How does a protein take hold of a surface that is both greasy and charged? Our target, a bacterial mRNA interferase, offers two phenylalanines and a proline among acidic and basic side chains, spread over a helix and nearby loops. Covering nonpolar groups is generally favorable, but stripping water from a charge is costly unless a suitable partner takes its place.

The target sequence: MNAMTIRRWSIYRANLDPVIGSEQGKSRPVLVISEDAINDLLNIVNVIPITTRKPGRRVFPNEVLIPANNFGLASESIILCHQIRTLDKQRLSSLYGAVTDSGKQVEVLDALCFQLGIDRA

Our starting binder, a nanobody: QVQLVESGGGLVQAGGSLRLSCAASGSVRSMLYGGWYRQAPGKQREVVATSLDDDYIHYADSVKGRFTISRDNDKNTVDLQMNNLKPEDTADYYCRAFIKLLSGRSVWYWGQGTQVTVSS

Predicted complex (target, then binder):
Amino acid sequence: MNAMTIRRWSIYRANLDPVIGSEQGKSRPVLVISEDAINDLLNIVNVIPITTRKPGRRVFPNEVLIPANNFGLASESIILCHQIRTLDKQRLSSLYGAVTDSGKQVEVLDALCFQLGIDRA
Amino acid sequence: QVQLVESGGGLVQAGGSLRLSCAASGSVRSMLYGGWYRQAPGKQREVVATSLDDDYIHYADSVKGRFTISRDNDKNTVDLQMNNLKPEDTADYYCRAFIKLLSGRSVWYWGQGTQVTVSS
């Protein structure tokens, strides 16, 4: 597990602390969104934290809903595309699963474009 | 496939009112977010008002109390009611919206702009 090959769209447990203010912290699932060529080249990856959805929690355009029992996540969850982080690979530990559905992958990319103001055709 | 079409700009005397309208046309399922921006000659473009929905609205300090943004989700429009207009409100006004397409994609669009001129 020390020489893990980290792949885009995989969901790992990661320690996000320390944080301040409204930054998403704690150990939790994170989605790897950086390109695999770069993942193999650098000691860092870019990730998006995932949180369990509380009843009644709205899902905004910079967020993506994952239904329960999908991609290795037992609970209904939200991908928080407004909380993108750069992490050293050492922060990543156990593998939950991966977002293998191309439609869901597009939803994540669209949510990132909302957050970052990226106009794409 | 999608266009944001602005209307309602023009020339108005200080103290007057205008209503700008922006309609998304084409392969539109819904407008997820809409807003109005403006750019005066020689200035950087600035946000005027934005609306995620009826409960999540933001206004620039310079327009609070004078401008009101509203959405019609059935018509996929975002409107800006501008009251008590001042010469410093003179600018090109641009609609920007995050549109969910019939394809399932969600994409940012800009409108072409509409000129507002406020004379003293």

Every structure here is a model, and every effect on binding is predicted from those models rather than measured. Numbering is sequential along each chain and follows no antibody scheme.

At the start, the binder's Tyr33, Phe98 and Trp108 gather around the target's Phe114. The binder's CDR2 meets the target loop bearing Arg58, Phe60 and Pro61, while arginines in CDR3 pair with the target's Asp110 and Asp119. All mutations are in the binder.

## Mutant 1: L32I and S106R

Leu32 in CDR1 only grazes the target's Pro61. Ser106 in CDR3 rests against the target's Asp110 and hydrogen-bonds to it through its own backbone. Does making L32I and S106R sacrifice binding strength?

Result: No, predicted strength improves, and we carry both forward. Ile32 settles against Pro61. Arg106 keeps the serine's contacts and adds a salt bridge to Asp110 and a hydrogen bond to the backbone of the target's Glu107. A long, positive side chain plausibly suits this acidic helix, although this mutant alone cannot divide the credit.

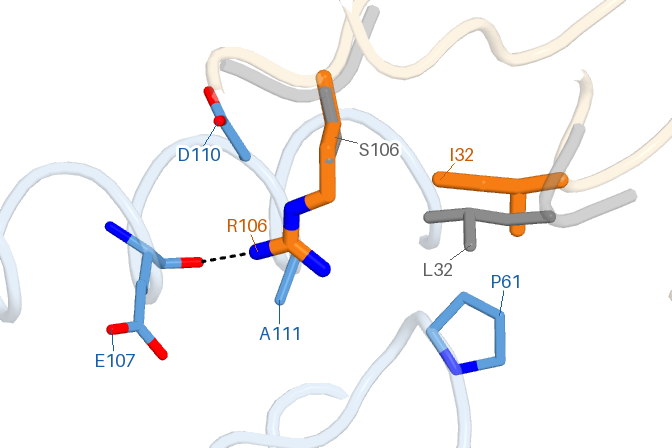
S106R and L32I beside the target's Pro61, Glu107 and Asp110, with old side chains gray, new ones orange and target residues blue. Here and below, any dashes link polar atoms that lie close in one sampled model; some don't hold up in repeat predictions, and the text doesn't count them.

## Mutant 2: R106S

Arg106 now engages the target's Glu107 and Asp110. What does R106S, with Ile32 left in place, do to binding?

Result: It impairs predicted binding, so arginine stays. Serine still lies against Asp110 and makes its backbone hydrogen bond, but the salt bridge and the bond to Glu107 vanish. Because only one residue changes, we can credit the arginine itself, probably for those extra polar contacts.

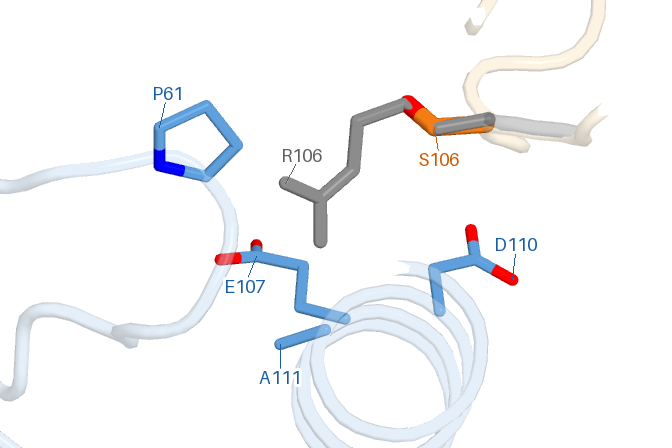
R106S with the target's Glu107, Asp110 and Ala111.

## Mutant 3: F98W and R106S

Phe98 in CDR3 leans on the target's Phe114. F98W enlarges that ring, while R106S again removes the arginine facing the target's Glu107 and Asp110. Which binds more tightly, this mutant or the best design so far?

Result: The best design so far, by prediction, and we keep it. Trp98 reaches the target's Asp110 and Cys113 as well as Phe114, but Ser106 retains only its backbone hydrogen bond, and the binder's Ile32 loses its packing against the target's Pro61. R106S is already unfavorable alone, so we learn only that the larger ring fails to compensate.

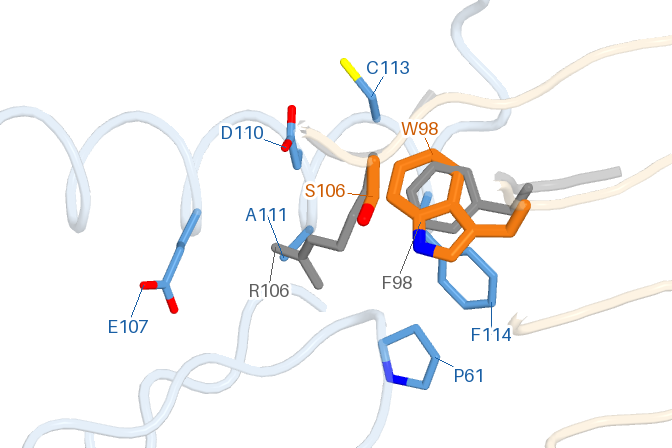
F98W and R106S with the target's Pro61, Asp110, Cys113 and Phe114.

## Mutant 4: Y56I and W108Y

Tyr56 in CDR2 lies against the target's Arg58 and Phe60. Trp108 in CDR3 covers the target's Phe114 and Gly117 and hydrogen-bonds to the backbone of Cys113 and Phe114. Would ordering Y56I with W108Y give us a better binder?

Result: Yes, a better binder is predicted, and both mutations stay. Ile56 merely brushes its two neighbors, while Tyr108 keeps the tryptophan's contacts except the bond to Cys113. Smaller side chains may fit more comfortably, but the contacts do not explain the gain.

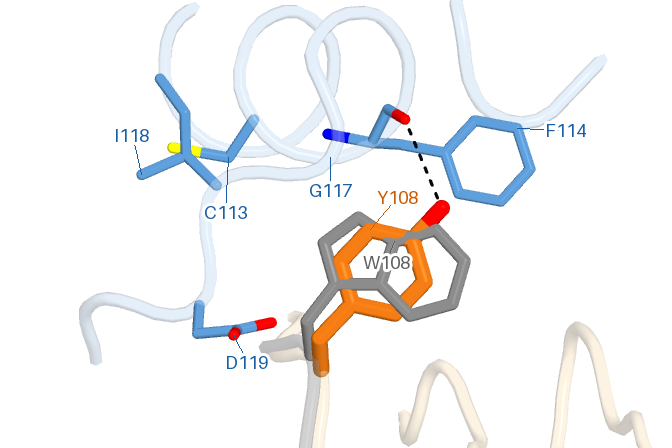
W108Y with the target's Cys113, Phe114 and Gly117.

## Mutant 5: L52I and R96E

Leu52 in CDR2 sits on the target's Pro61. Arg96 in CDR3 forms a salt bridge with the target's Asp119 and a hydrogen bond to the backbone of Gly117. What is your best estimate: does L52I with R96E strengthen, weaken or preserve binding?

Result: It weakens binding greatly, by this prediction, and we keep neither. The model finds no reliable placement for the binder, leaving no new contacts to read. The likeliest cause is the charge reversal, which would put an acid beside Asp119, though isoleucine's different branching may contribute.

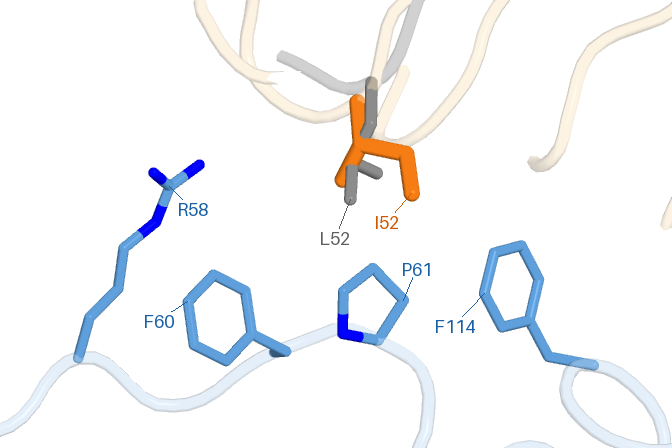
L52I with the target's Arg58, Phe60 and Pro61.

## Mutant 6: R105H

Arg105 in CDR3 pairs with the target's Asp110. Histidine is shorter and mostly uncharged at neutral pH. Does R105H sacrifice binding strength?

Result: No, predicted strength is about preserved, and without a gain we retain arginine. His105 gives up the salt bridge and rests against the target's Val106. Perhaps the new packing offsets the loss, or perhaps this charge pair is worth little.

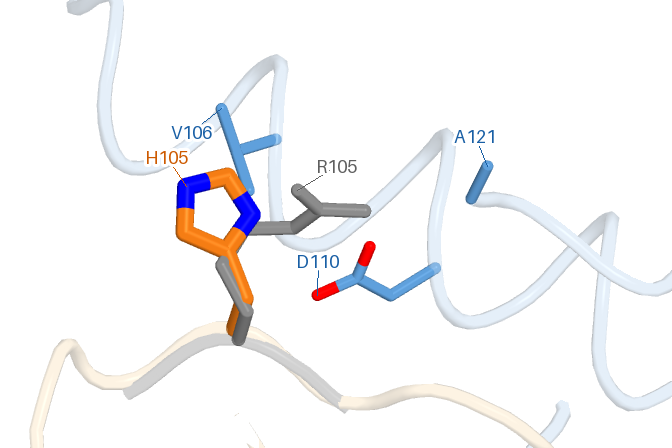
R105H with the target's Val106 and Asp110.

## Mutant 7: F98T and Y108A

The binder's Phe98 and Tyr108 both press on the target's Phe114, and Tyr108 also bonds to its backbone and covers Gly117. What does introducing smaller side chains, through F98T and Y108A, do to binding?

Result: It severely impairs predicted binding, and both rings stay. No convincing complex emerges. Removing two aromatics probably dismantles the nonpolar enclosure around Phe114, though we cannot say which loss matters more.

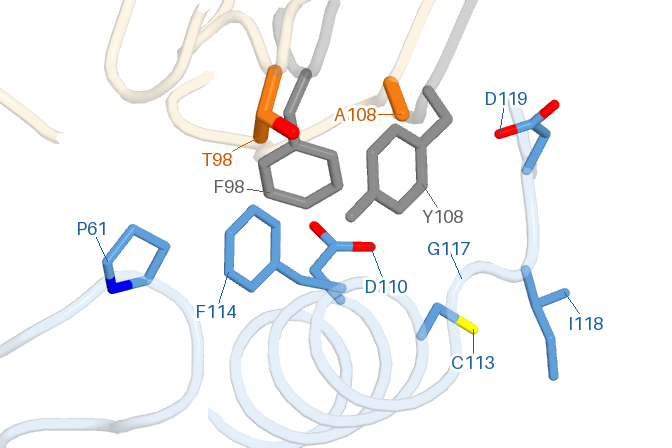
Y108A and F98T with the target's Pro61, Phe114 and Gly117.

## Mutant 8: Y33W

Tyr33 in CDR1 also lies against the target's Phe114. Compare Y33W with the best design so far: which binds more tightly?

Result: The Y33W mutant does in the prediction, and it becomes the best design so far. Trp33 touches the same partner, Phe114. Its broader ring system plausibly buries that phenylalanine more completely, improving a contact that already exists.

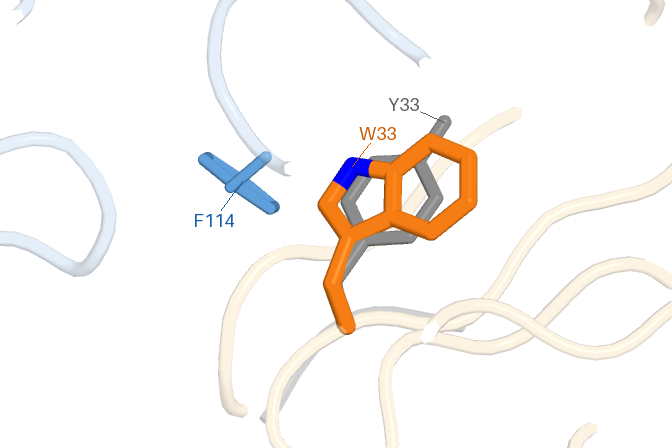
Y33W with the target's Phe114.

## Mutant 9: D53K and F98G

Asp53 in CDR2 forms a salt bridge with the target's Arg58, and the binder's Phe98 contacts the target's Phe114. Would you estimate that D53K with F98G strengthens, weakens or preserves binding?

Result: It weakens binding sharply, by the computed estimate, and we discard both. The binder has no dependable docked position. Lysine would face a like charge in Arg58, while glycine removes a ring and loosens the backbone. Either could be responsible.

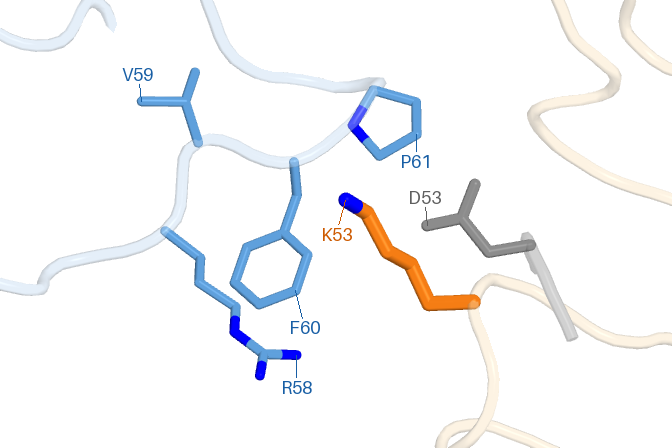
D53K with the target's Arg58, Phe60 and Pro61.

## Mutant 10: D55Y and R105A

In the best design so far, Asp55 in CDR2 also pairs with the target's Arg58. The binder's Arg105 bridges to the target's Asp110 while sitting near a like charge, the target's Arg120. Would ordering D55Y with R105A give us a better binder?

Result: No, a far worse binder is expected, so neither is kept. The model cannot settle on a bound arrangement. Both mutations remove a salt bridge, but His105 manages without one, so suspicion falls on the change at position 55, on alanine's lack of packing surface, or on both.

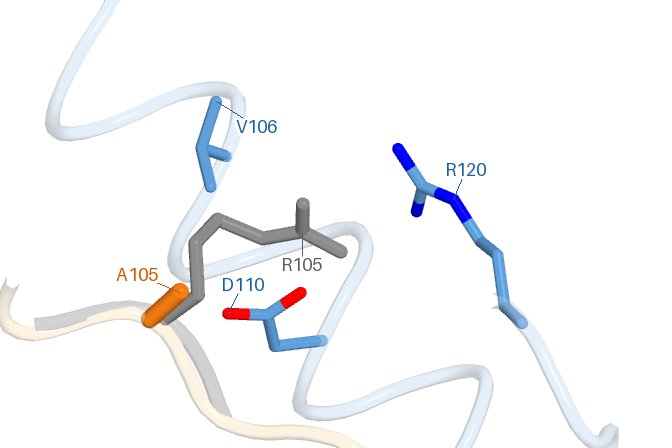
R105A, laid onto the earlier design's pose, with the target's Val106, Asp110 and Arg120.

## Mutant 11: W33L and L52V

The binder's Trp33 meets the target's Phe114, and its Leu52 spans the target's Phe60 and Pro61. W33L and L52V keep both positions nonpolar. Do they sacrifice binding strength?

Result: Yes, a great deal of predicted strength is sacrificed, and we drop both. There is no trustworthy complex to inspect. Both replacements are smaller, which suggests that greasiness is insufficient without the size and shape to reach the target.

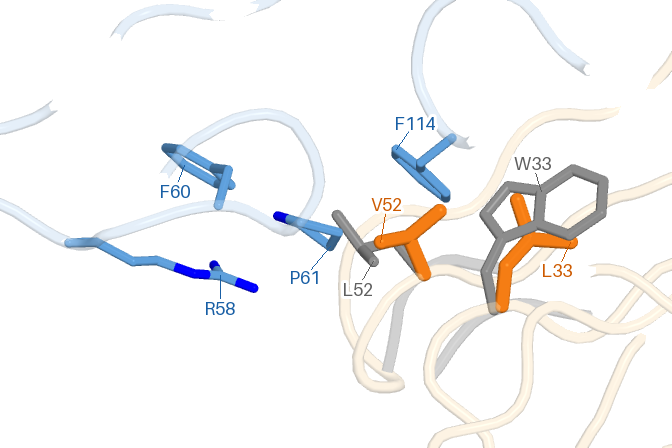
L52V and W33L with the target's Phe60, Pro61 and Phe114.

## Mutant 12: L52T and Y108W

L52T puts a small polar residue where leucine meets the target's Phe60 and Pro61. Y108W restores tryptophan where tyrosine meets the target's Phe114 and Gly117. What does this pair do to binding?

Result: It greatly impairs predicted binding, and neither is adopted. Again the binder's placement is uncertain. Since earlier designs form an interface with Trp108, threonine is the stronger suspect, probably being too short and polar for this patch.

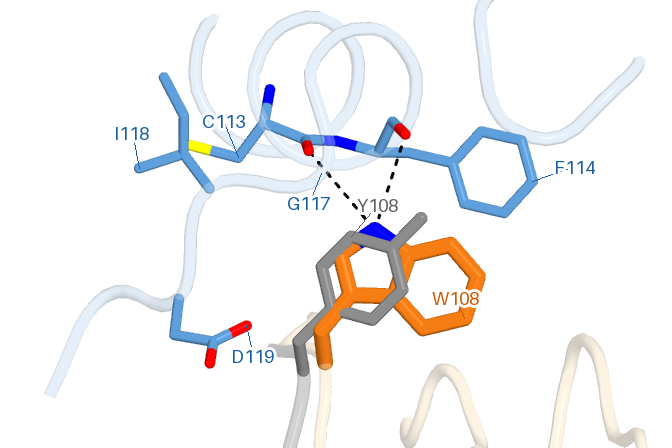
Y108W with the target's Cys113, Phe114 and Gly117.

## Mutant 13: D55E and R105K

The binder's Asp55 pairs with the target's Arg58, and its Arg105 with the target's Asp110, close to Arg120. D55E and R105K preserve both charges while altering shape. Which binds more tightly, this mutant or the best design so far?

Result: The best design so far is predicted to, and it stands. Glu55 makes no lasting target contact, and Lys105 loses its salt bridge while remaining near Arg120. The binder's Arg106 regains a bridge to Asp110 that had lapsed, apparently too little compensation. Charge pairs seem to depend on geometry as well as sign.

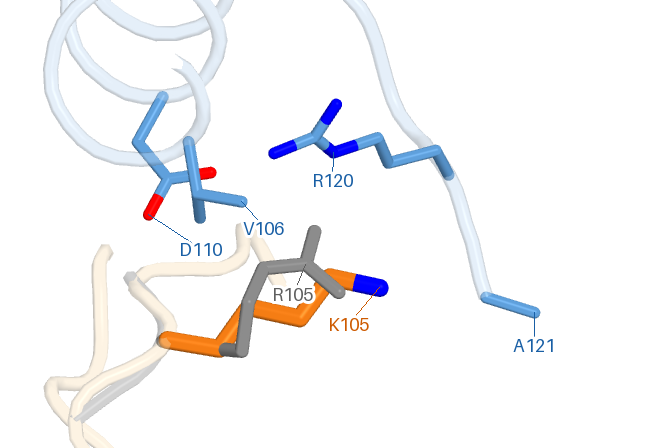
R105K with the target's Val106, Asp110 and Arg120.

## Mutant 14: W33Y and Y108W

The binder's Trp33 and Tyr108 both contact the target's Phe114, with Tyr108 also against Gly117. Would ordering W33Y with Y108W, which swaps the two rings, give us a better binder?

Result: No, the prediction is a worse binder, so the rings stay put. Tyr33 still meets Phe114, and Trp108 adds a backbone hydrogen bond to the target's Cys113 and packing against its Asp119. Undoing the favorable Y33W could account for the decline, and the extra contacts at position 108 do not rescue it.

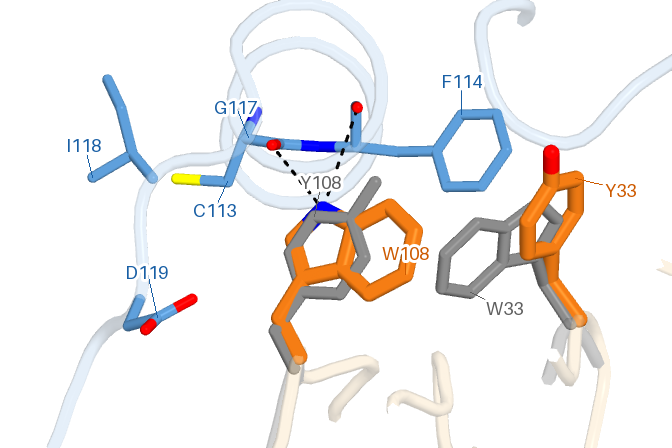
Y108W and W33Y with the target's Cys113, Phe114, Gly117 and Asp119.

## Mutant 15: I32L and V107L

The binder's Ile32 rests on the target's Pro61, while Val107 in CDR3 just skims the target's Arg120. What is your best estimate: does I32L with V107L strengthen, weaken or preserve binding?

Result: It strengthens binding, by the computed estimate, and both are kept. Leu32 only grazes Pro61, and Leu107 lightly touches the target's Asp110 and Arg120, so their own contacts explain little. The binder's Phe98 now packs against Pro61, suggesting a small repositioning that we cannot assign to either mutation.

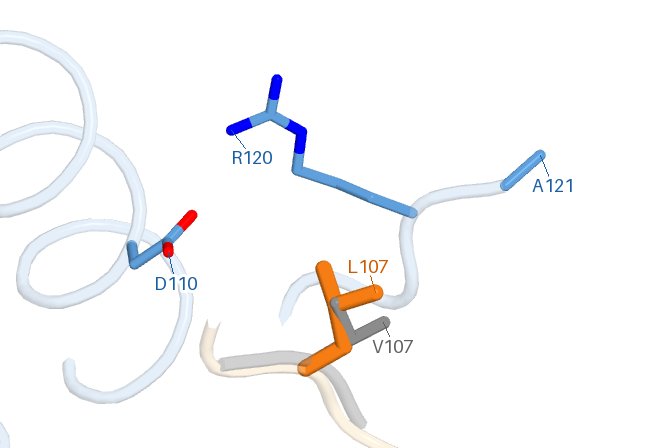
V107L with the target's Asp110, Arg120 and Ala121.

## What does this target want?

Mutant 15 is the best design overall, with a confidently modelled interface and far better predicted binding than the start. It carries Y33W, Y56I, S106R, V107L and W108Y, and position 32 is back to leucine.

Its sequence: QVQLVESGGGLVQAGGSLRLSCAASGSVRSMLWGGWYRQAPGKQREVVATSLDDDIIHYADSVKGRFTISRDNDKNTVDLQMNNLKPEDTADYYCRAFIKLLSGRRLYYWGQGTQVTVSS

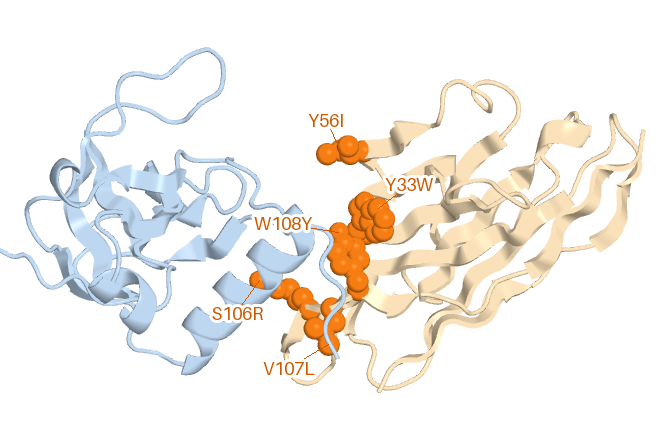
The whole final complex, with the target pale blue, the binder pale orange and side chains that differ from the start as orange spheres.

The predictions favor aromatic rings around the target's Phe114, supplied by the binder's Trp33, Phe98 and Tyr108. They also favor leucine at binder position 52 against the target's Phe60 and Pro61, with Ile56 alongside on Phe60.

Around this nonpolar center they favor complementary polar groups. The binder's Asp53 and Asp55 pair with the target's Arg58, its Arg96 and framework Trp110 engage the target's Asp119, and its Arg106 hydrogen-bonds to the target's Glu107 and Asp110. Binder position 105 accepts arginine or histidine. Only Trp33 and Arg106 have benefits isolated by single mutations; the other preferences rest on paired changes or modelled contacts.

The predictions argue against shrinking the central side chains to small or nonaromatic ones, shortening Leu52, reversing the charges that face the target's Arg58 and Asp119, and assuming that any residue of the same charge will preserve a salt bridge.